Client: The target is the quinol monooxygenase YgiN from Bacteroidota: MQSTNNISLTAEIKILPGFEKEVLASAEMVWIATRKEIGCEAFLFNMKKEEPHVIVFFEVFKSQADFDAHVGFDHTVTFINFLKGKVVGDGPSLTFLNQYKD

The starting antibody Fv is: VH: EVQLQQFGAELVKPGASVKISCKASGYTSTIYTVDWVKQSHGKSLEWIGDIAGYNDYTVYNQKFKGKATLTVDKSSSTAYMELRSLTSEDTAIYYCARQDEDNGKHWGQGTSVTVSS VL: DIVMTQSPSSLSVSAGEKVTMSCKSSQSSSEGTVKLILYAWYQQKPGQPPKLLISGVSYRRSGVPDRFTGSGSGTDFTLTISSVQAEDLAVYYCQNSTLYTVTFGAGTKLELK

This is the structural model for those sequences.
Amino acid sequence: MQSTNNISLTAEIKILPGFEKEVLASAEMVWIATRKEIGCEAFLFNMKKEEPHVIVFFEVFKSQADFDAHVGFDHTVTFINFLKGKVVGDGPSLTFLNQYKD
Amino acid sequence: EVQLQQFGAELVKPGASVKISCKASGYTSTIYTVDWVKQSHGKSLEWIGDIAGYNDYTVYNQKFKGKATLTVDKSSSTAYMELRSLTSEDTAIYYCARQDEDNGKHWGQGTSVTVSS
Amino acid sequence: DIVMTQSPSSLSVSAGEKVTMSCKSSQSSSEGTVKLILYAWYQQKPGQPPKLLISGVSYRRSGVPDRFTGSGSGTDFTLTISSVQAEDLAVYYCQNSTLYTVTFGAGTKLELK
């Protein structure tokens, strides 16, 4: 059930073989920059235990407007463009979540 | 201040090729992409493709595969687009645009290519 | 491919009026996850290159007057100009992009009466 205005999601990025070091370095840069955004409440940088080439960002933004702004920031756009040719599929796969408990 | 310089107008004959340049100045970032966009007179914008200045990875709009070739000369900070087998349908203004982590998306002034008999 | 349907094709308004234009994207999730899509709104004045106004759904770029507002949900996005000024006369384009595809709308031409 909806209980807050927050936008909660996971973003998955599956790195192609041979690109792990550079994609992880770029992901760290966007992680640093995103945590400075006024509208960012959480931006956790994880790898799947059983698939260590799969990045999972757990993200919480204060509002839909803050998430929309995040997607439009230069650090986000440049990170996404950097992924070309280095990841599976057409970019990050997003799963939006409803917070069950705070 | 960052700038993208595009030069001139090109008048070319059908069947020929043309190579258009896009020179960047004032940039310090090494991670960037350059997009190329076609605009025929009075029409919308069409994305041709882009190239990553970091590793030269290139993505083409399917419509322009075989028509356009994108390259970057890192030593001169210049991106290039070559258009081949020109026809009257290639007559347009061609823009370059660059995105990096520090400067957002900036556009060149465009190069006018006219293909005439 | 992503299809961008932009409407209306033109608007003719008096200075000071509010205008709204819209874009609809064909991109949607098919398996319960959503692809990250980068949205944008561009302004193009006669004889000039496009200028980025809005990144994402609603992020107004530095130096863009606050009368320009981006909004939307799902696949429907709008650009609103709260009080049109003479300098706003232009064609406005929406853009939708993924890693490998960039698509522009057909444009909305804004004219003053």
């Amino acid at each position: 059930m909806q209980s807050t205005n927050n936008i909660s999601l996971t973003a998955e990025i599956k790195i192609l073989p041979g690109f792990e070091k550079e994609v992880l370095a770029s992901a760290e840069m966007v992680w640093i920059a995103t945590r400075k955004e006024i509208g960012c409440e959480a931006f956790l940088f994880n790898m799947k235990k059983e698939e260590p080439h799969v990045i999972v960002f757990f993200e919480v933004f204060k509002s839909q407007a803050d998430f929309d702004a995040h997607v439009g920031f230069d650090h986000t756009v440049t990170f996404i463009n950097f992924l070309k040719g280095k990841v599976v599929g057409d970019g990050p796969s997003l799963t939006f979540l409803n917070q069950y408990k705070d | 201040e960052v700038q993208l310089q595009q030069f001139g107008a090109e008048l070319v004959k059908p069947g020929a090729s043309v190579k258009i340049s896009c020179k960047a100045s004032g940039y310090t970032s090494t991670i960037y992409t350059v997009d190329w966009v076609k605009q025929s007179h009075g029409k919308s914008l069409e994305w041709i493709g882009d190239i990553a200045g970091y590793n030269d990875y290139t993505v083409y709009n399917q419509k322009f595969k075989g028509k356009a070739t994108l390259t970057v000369d890192k030593s001169s900070s210049t991106a290039y687009m070559e258009l081949r087998s020109l026809t009257s349908e290639d007559t347009a203004i061609y823009y370059c645009a660059r995105q990096d982590e520090d400067n957002g998306k900036h556009w060149g002034q465009g190069t006018s290519v006219t293909v005439s008999s | 491919d992503i299809v961008m349907t932009q409407s209306p094709s033109s608007l003719s308004v008096s200075a000071g009026e509010k205008v709204t234009m819209s874009c609809k994207s064909s991109q949607s999730s098919s398996e319960g996850t959503v692809k990250l899509i980068l949205y944008a709104w561009y302004q193009q004045k006669p004889g000039q290159p496009p200028k980025l106004l809005i990144s994402g759904v609603s992020y107004r770029r530095s130096g863009v007057p606050d009368r320009f507002t981006g909004s939307g949900s799902g696949t429907d996005f709008t650009l609103t100009i709260s009080s049109v000024q003479a300098e706003d006369l232009a064609v406005y384009y929406c853009q939708n992009s993924t890693l490998y595809t960039v698509t522009f709308g057909a444009g909305t031409k804004l004219e003053l009466k």

Consultant: All structures and binding changes discussed here are computational predictions, unconfirmed by measurement.

Client: Numbering each chain sequentially, what does light Y100D do?

Consultant: It is predicted to diminish binding sharply. Light Tyr100 rests against target Lys84 and Asp90 and hydrogen-bonds to the Gly85 backbone. Aspartate keeps only the contact with target Asp90, bringing two negative charges together. Repulsion may explain why light Thr98 and Leu99 also lose their hydrogen bonds to that residue.

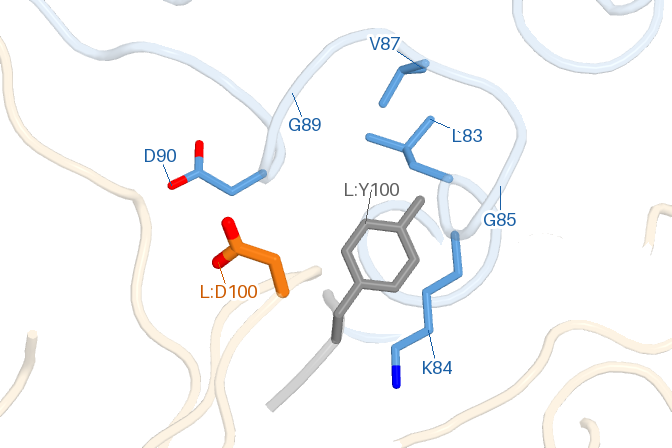
Light Y100D is shown with the old side chain gray, the new one orange, and target residues including Lys84, Gly85 and Asp90 blue. Only one of the repeated predictions is pictured each time, with dashes for its possible hydrogen bonds; the description keeps to bonds found in a majority of the models.

Client: What about light G56D?

Consultant: It is computed to be highly unfavorable. Light Gly56 just grazes target Asp68 and Gly72, and the mutant has no reliable binding position. A side chain may not fit here, or its charge may repel target Asp68.

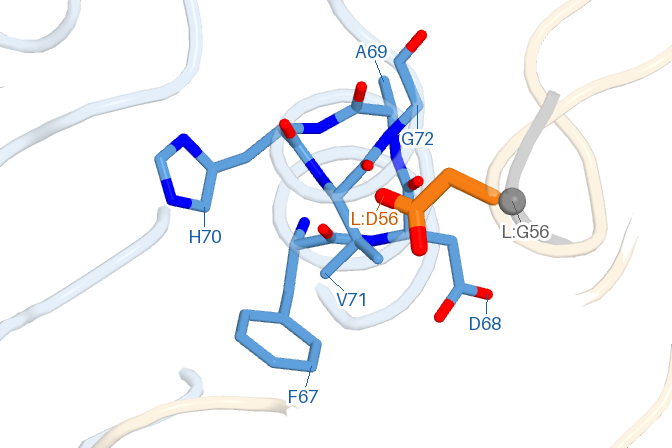
Light G56D is overlaid on the parent's pose near target Asp68 and Gly72.

Client: And heavy Y57K with light L36I?

Consultant: The pair is predicted to destabilize the complex greatly. In the parent, the best design so far, heavy Tyr57 lies against target Lys84 and Gly85, while light Leu36 nestles among target Val71, Ile80, Pro92 and Leu94. The mutant cannot be placed confidently, so repulsion between lysines and a poor isoleucine fit are only possibilities.

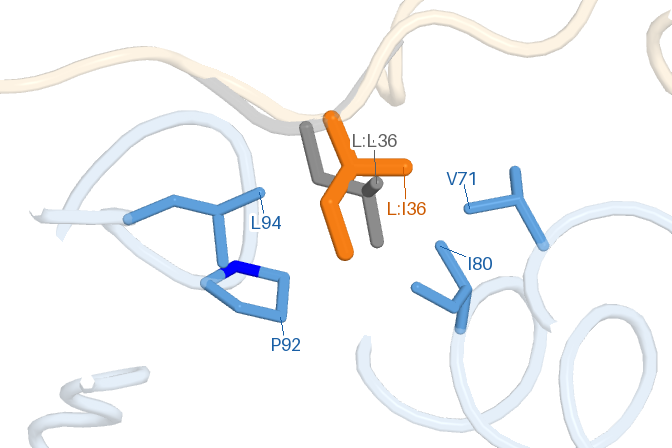
Light L36I is shown among target Val71, Ile80, Pro92 and Leu94.

Client: How does heavy I31R with heavy A52L fare?

Consultant: It is predicted to boost binding, and becomes the parent. Heavy Ile31 touches target Phe82, whereas arginine hydrogen-bonds to target Ser26 and lies along Met29 and Thr78. Heavy Ala52 has no consistent partner, but leucine reaches target Phe82 and Lys84. Both longer side chains seem to cover more surface, though their contributions cannot be separated.

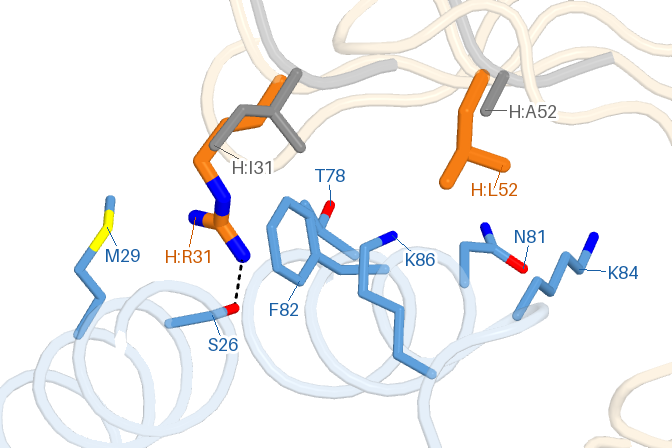
Heavy I31R and A52L are shown with target Ser26, Met29, Thr78, Phe82 and Lys84.

Client: What happens with light V34G?

Consultant: This mutation is computed to be favorable and is carried forward. Glycine gives up valine's packing against target Leu94 and Phe96 but keeps the backbone hydrogen bond to Leu94. Light Ser58 gains a hydrogen bond to target Asp68, while light Leu38 leaves target Val77 and Ile80. Added flexibility may let the loops settle better.

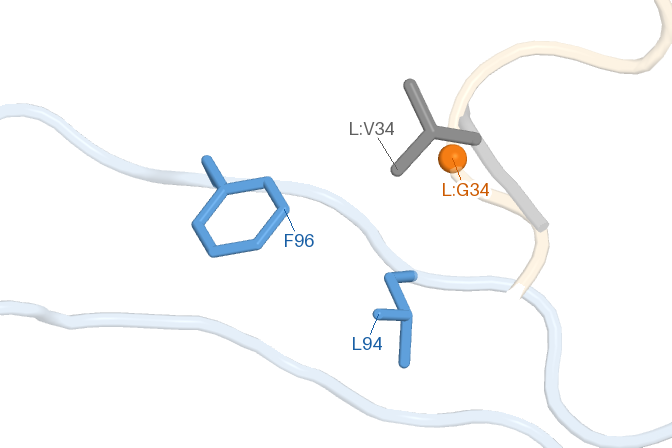
Light V34G is shown beside target Leu94 and Phe96.

Client: What about light Y59H with light L99F?

Consultant: Together they are predicted to diminish binding. Histidine loses the tyrosine's contacts with target Ala69, Gly72 and Phe73. Phenylalanine keeps the leucine's partners, target Ile80, Leu83, Lys84 and Asp90, and adds Val87 and Gly91. However, the antibody shifts, and heavy Arg31 trades target Ser26, Met29 and Thr78 for Glu22 and Lys86. The losses apparently outweigh the gains.

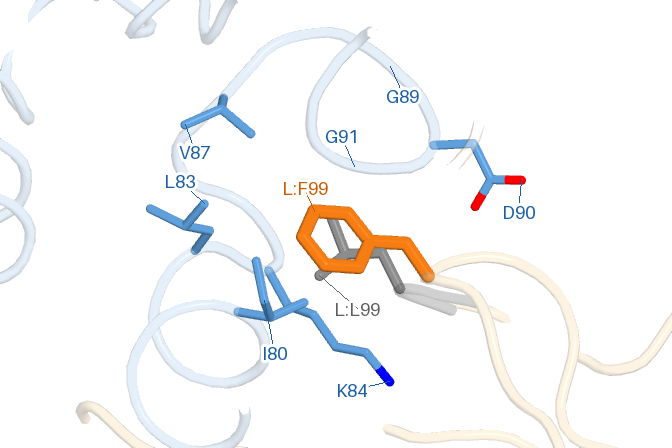
Light L99F is shown with target Ile80, Leu83, Val87 and Gly91.

Client: And light L38F with light G56W?

Consultant: That mutant is computed to be strongly unfavorable. Light Leu38 and Gly56 only skim the target around Val71, and no dependable pose emerges with the two rings. Crowding is plausible, since sparse contact need not mean spare room.

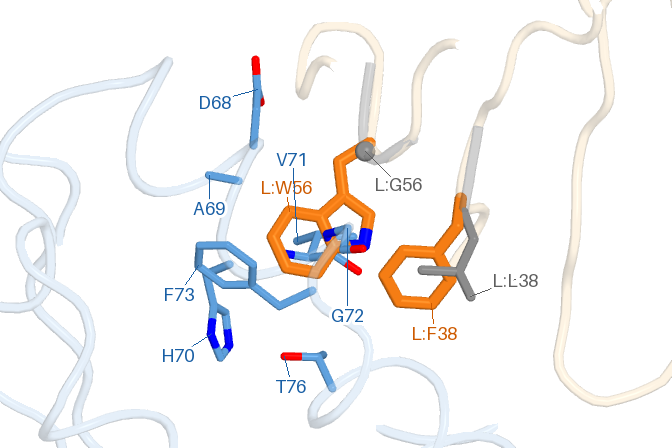
Light G56W and L38F are overlaid on the parent's pose near target Asp68, Val71 and Gly72.

Client: Suppose heavy E101L joins light Y59H and L99F.

Consultant: The trio is predicted to destabilize the complex. Heavy Glu101 contacts target Thr78 and bonds to it through the backbone, but leucine hardly reaches it. Light His59 leaves the tyrosine's partners to hydrogen-bond with target Asp74, and light Phe99 adds target Val87 and Gly91. The antibody again shifts, pulling heavy Arg31 off target Ser26, which may be part of the cost.

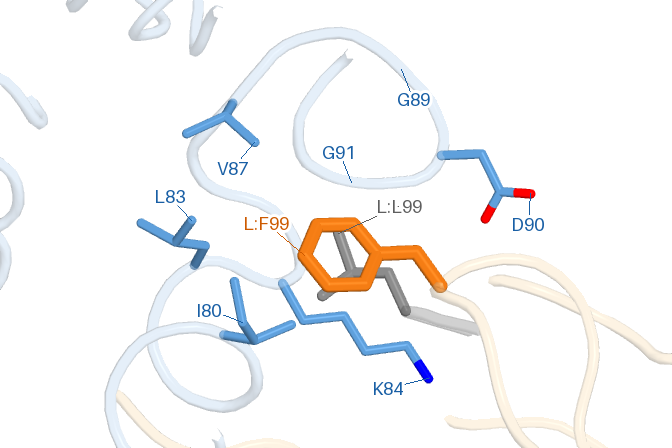
Light L99F is shown near target Lys84, Val87, Asp90 and Gly91.

Client: How about heavy E101P with light V57I?

Consultant: It is computed to be unfavorable. Light Ile57 gains a backbone hydrogen bond with target Gly72, where valine only brushes target Asp68. But heavy Pro101 loses target Thr78, and heavy Arg31 changes partners as the pose moves. Proline is rigid and lacks a backbone amide hydrogen, and either feature could disturb this loop.

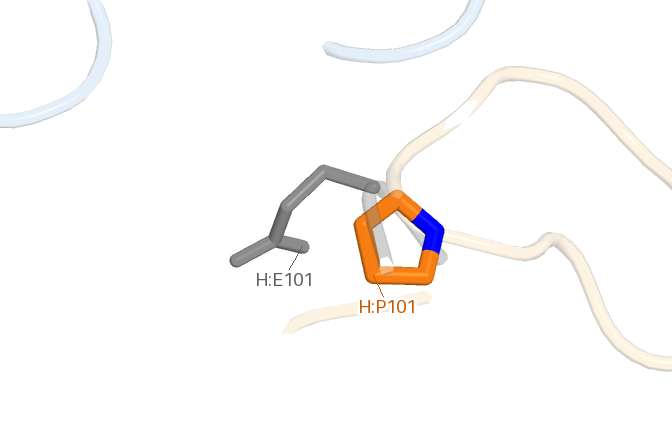
Heavy E101P is shown with the parent overlaid on the new pose and no target residue close enough to draw.

Client: What does heavy E101L do alone?

Consultant: It is predicted to leave binding about unchanged, so the parent stays. Leucine loses the backbone hydrogen bond to target Thr78 but leans on both His75 and Thr78. Packing may compensate, and the glutamate's charge appears dispensable.

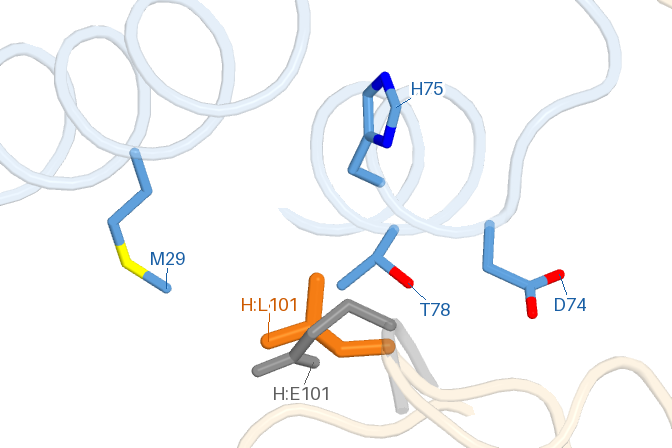
Heavy E101L is shown with target Met29, Asp74, His75 and Thr78.

Client: And heavy L52F with light L36V?

Consultant: They are predicted to diminish binding severely. Heavy residue 52 moves from target Lys84 to Phe19, Gly85 and Lys86, and light residue 36 swaps target Val71 for Pro92. Heavy Arg31 also loses its bond to target Ser26, and heavy Thr33 leaves target Asn81. Both substitutions remain hydrophobic, suggesting that shape matters at one or both sites.

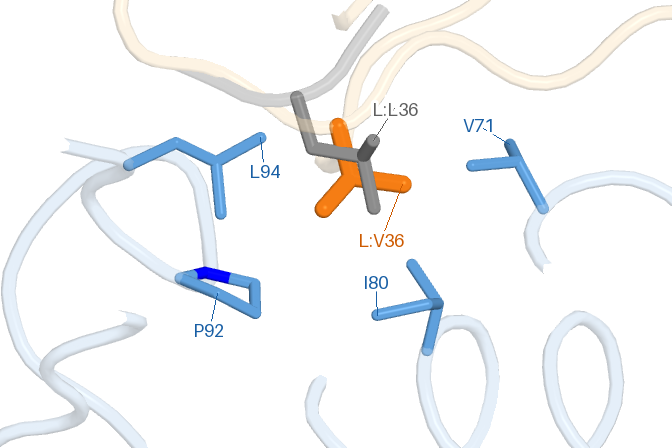
Light L36V is shown among target Val71, Ile80, Pro92 and Leu94.

Client: What of heavy R31N with light R61F and L99V?

Consultant: This combination is computed to be very unfavorable. Heavy Asn31 bonds to target Lys86 in place of the arginine's partners. Light Phe61 loses both the salt bridge to target Asp74 and the hydrogen bond to the Gly72 backbone. The shorter light Val99 no longer reaches target Ile80, and the pose shifts. Any of these losses could contribute.

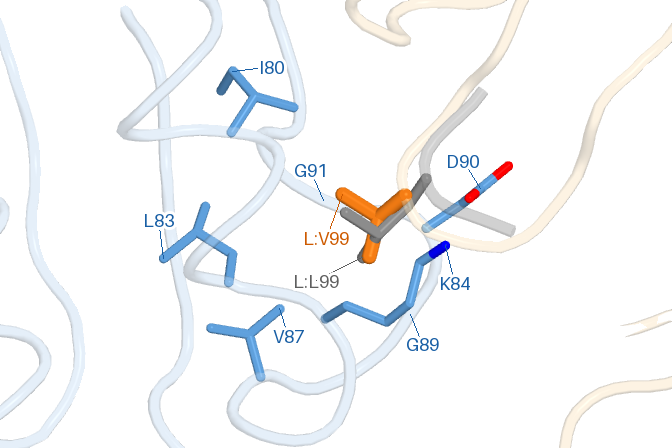
Light L99V is shown with target Ile80, Leu83, Lys84 and Asp90.

Client: What about heavy D50E and L52I with light L99I?

Consultant: They are predicted to destabilize the complex. Heavy Glu50 preserves the aspartate's salt bridge to target Lys84, but heavy residues 52 and 57 and light Tyr100 all stop packing against that lysine. Light Ile99 loses target Ile80 and Leu83. Even conservative mutations seem able to spoil the fit, though no single one can be blamed.

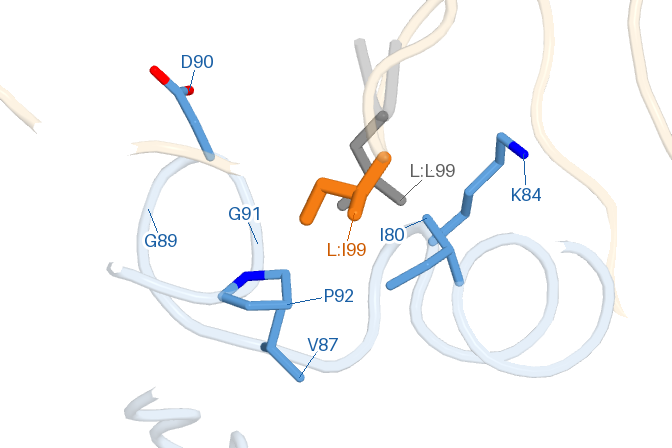
Light L99I is shown near target Ile80, Lys84, Asp90 and Gly91.

Client: And heavy N55D with light Y59H and L99F?

Consultant: This mutant is predicted to stabilize the complex and becomes the parent. Heavy Asn55 scarcely meets target Lys86, whereas aspartate forms a salt bridge with it. Light His59 keeps target Ala69 and Phe73 but loses Gly72, and light Phe99 adds target Gly91. The two light mutations without heavy N55D are computed to be unfavorable on the same parent, so the aspartate appears to make the difference, probably through charge pairing.

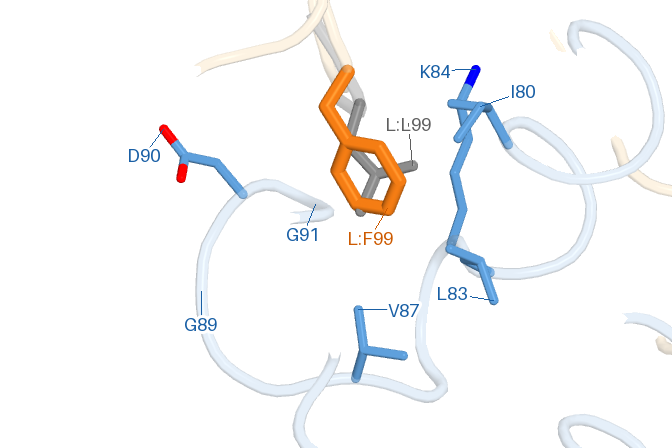
Light L99F is shown with target Ile80, Leu83, Lys84, Asp90 and Gly91.

Client: How does heavy Q99K with light G56E and Y100N fare?

Consultant: It is predicted to diminish binding greatly. In the parent, heavy Gln99 hydrogen-bonds to target Asp74 and touches Val77, light Gly56 sits near target Asp68, and light Tyr100 meets target Asp90. Without a trustworthy mutant pose, contacts cannot explain the result, although another acid at light position 56 recalls G56D.

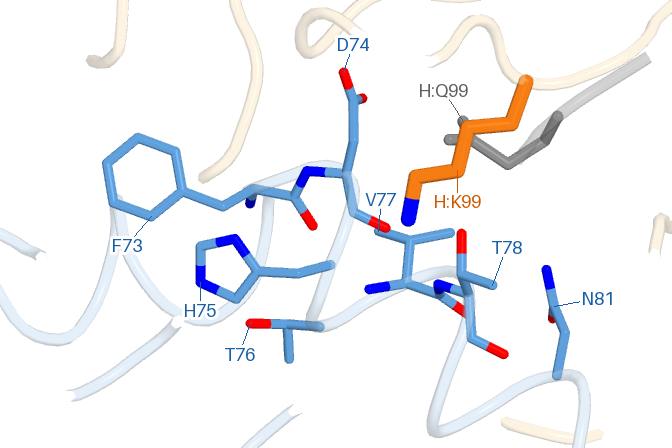
Heavy Q99K is overlaid on the parent's pose near target Asp74, Val77 and Thr78.

Client: Which design comes out best overall?

Consultant: The one carrying heavy I31R, A52L and N55D with light V34G, Y59H and L99F. It is predicted to bind far better than the starting antibody, with a confidently modelled interface.

Its sequence is: VH: EVQLQQFGAELVKPGASVKISCKASGYTSTRYTVDWVKQSHGKSLEWIGDILGYDDYTVYNQKFKGKATLTVDKSSSTAYMELRSLTSEDTAIYYCARQDEDNGKHWGQGTSVTVSS VL: DIVMTQSPSSLSVSAGEKVTMSCKSSQSSSEGTGKLILYAWYQQKPGQPPKLLISGVSHRRSGVPDRFTGSGSGTDFTLTISSVQAEDLAVYYCQNSTFYTVTFGAGTKLELK

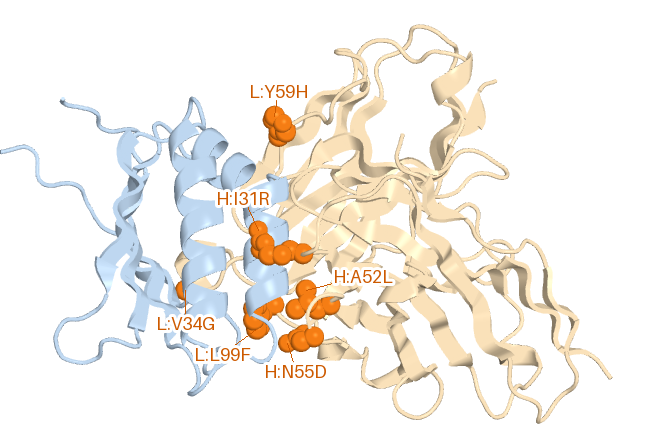
The final complex is shown with the target pale blue, the antibody pale orange, and side chains that differ from the start as orange spheres.

Client: So what does this target want from a binder?

Consultant: The predictions favor complementary charges around hydrophobic packing. Heavy Asp50 and Asp55 pair with target Lys84 and Lys86, while light Arg61 and Lys35 pair with target Asp74 and Asp90. Of these, heavy Asp55 has the most direct support.

For packing, they favor leucine at light 36 against target Val71, Ile80 and Leu94, and leucine or phenylalanine at light 99 against target Ile80 and Leu83. Around target Phe82, they favor a long arginine at heavy 31, which also reaches target Ser26, together with leucine at heavy 52. These preferences come from combined mutations, so each is tentative. Glycine suits light 34, where the backbone bonds to target Leu94, and heavy 101 accepts glutamate or leucine.

The predictions argue most clearly for keeping light Gly56 and avoiding an acid at light 100, beside target Asp90. Less directly, they disfavor valine or isoleucine at light 36 and 99, proline at heavy 101, and combinations that pull heavy Arg31 away from target Ser26.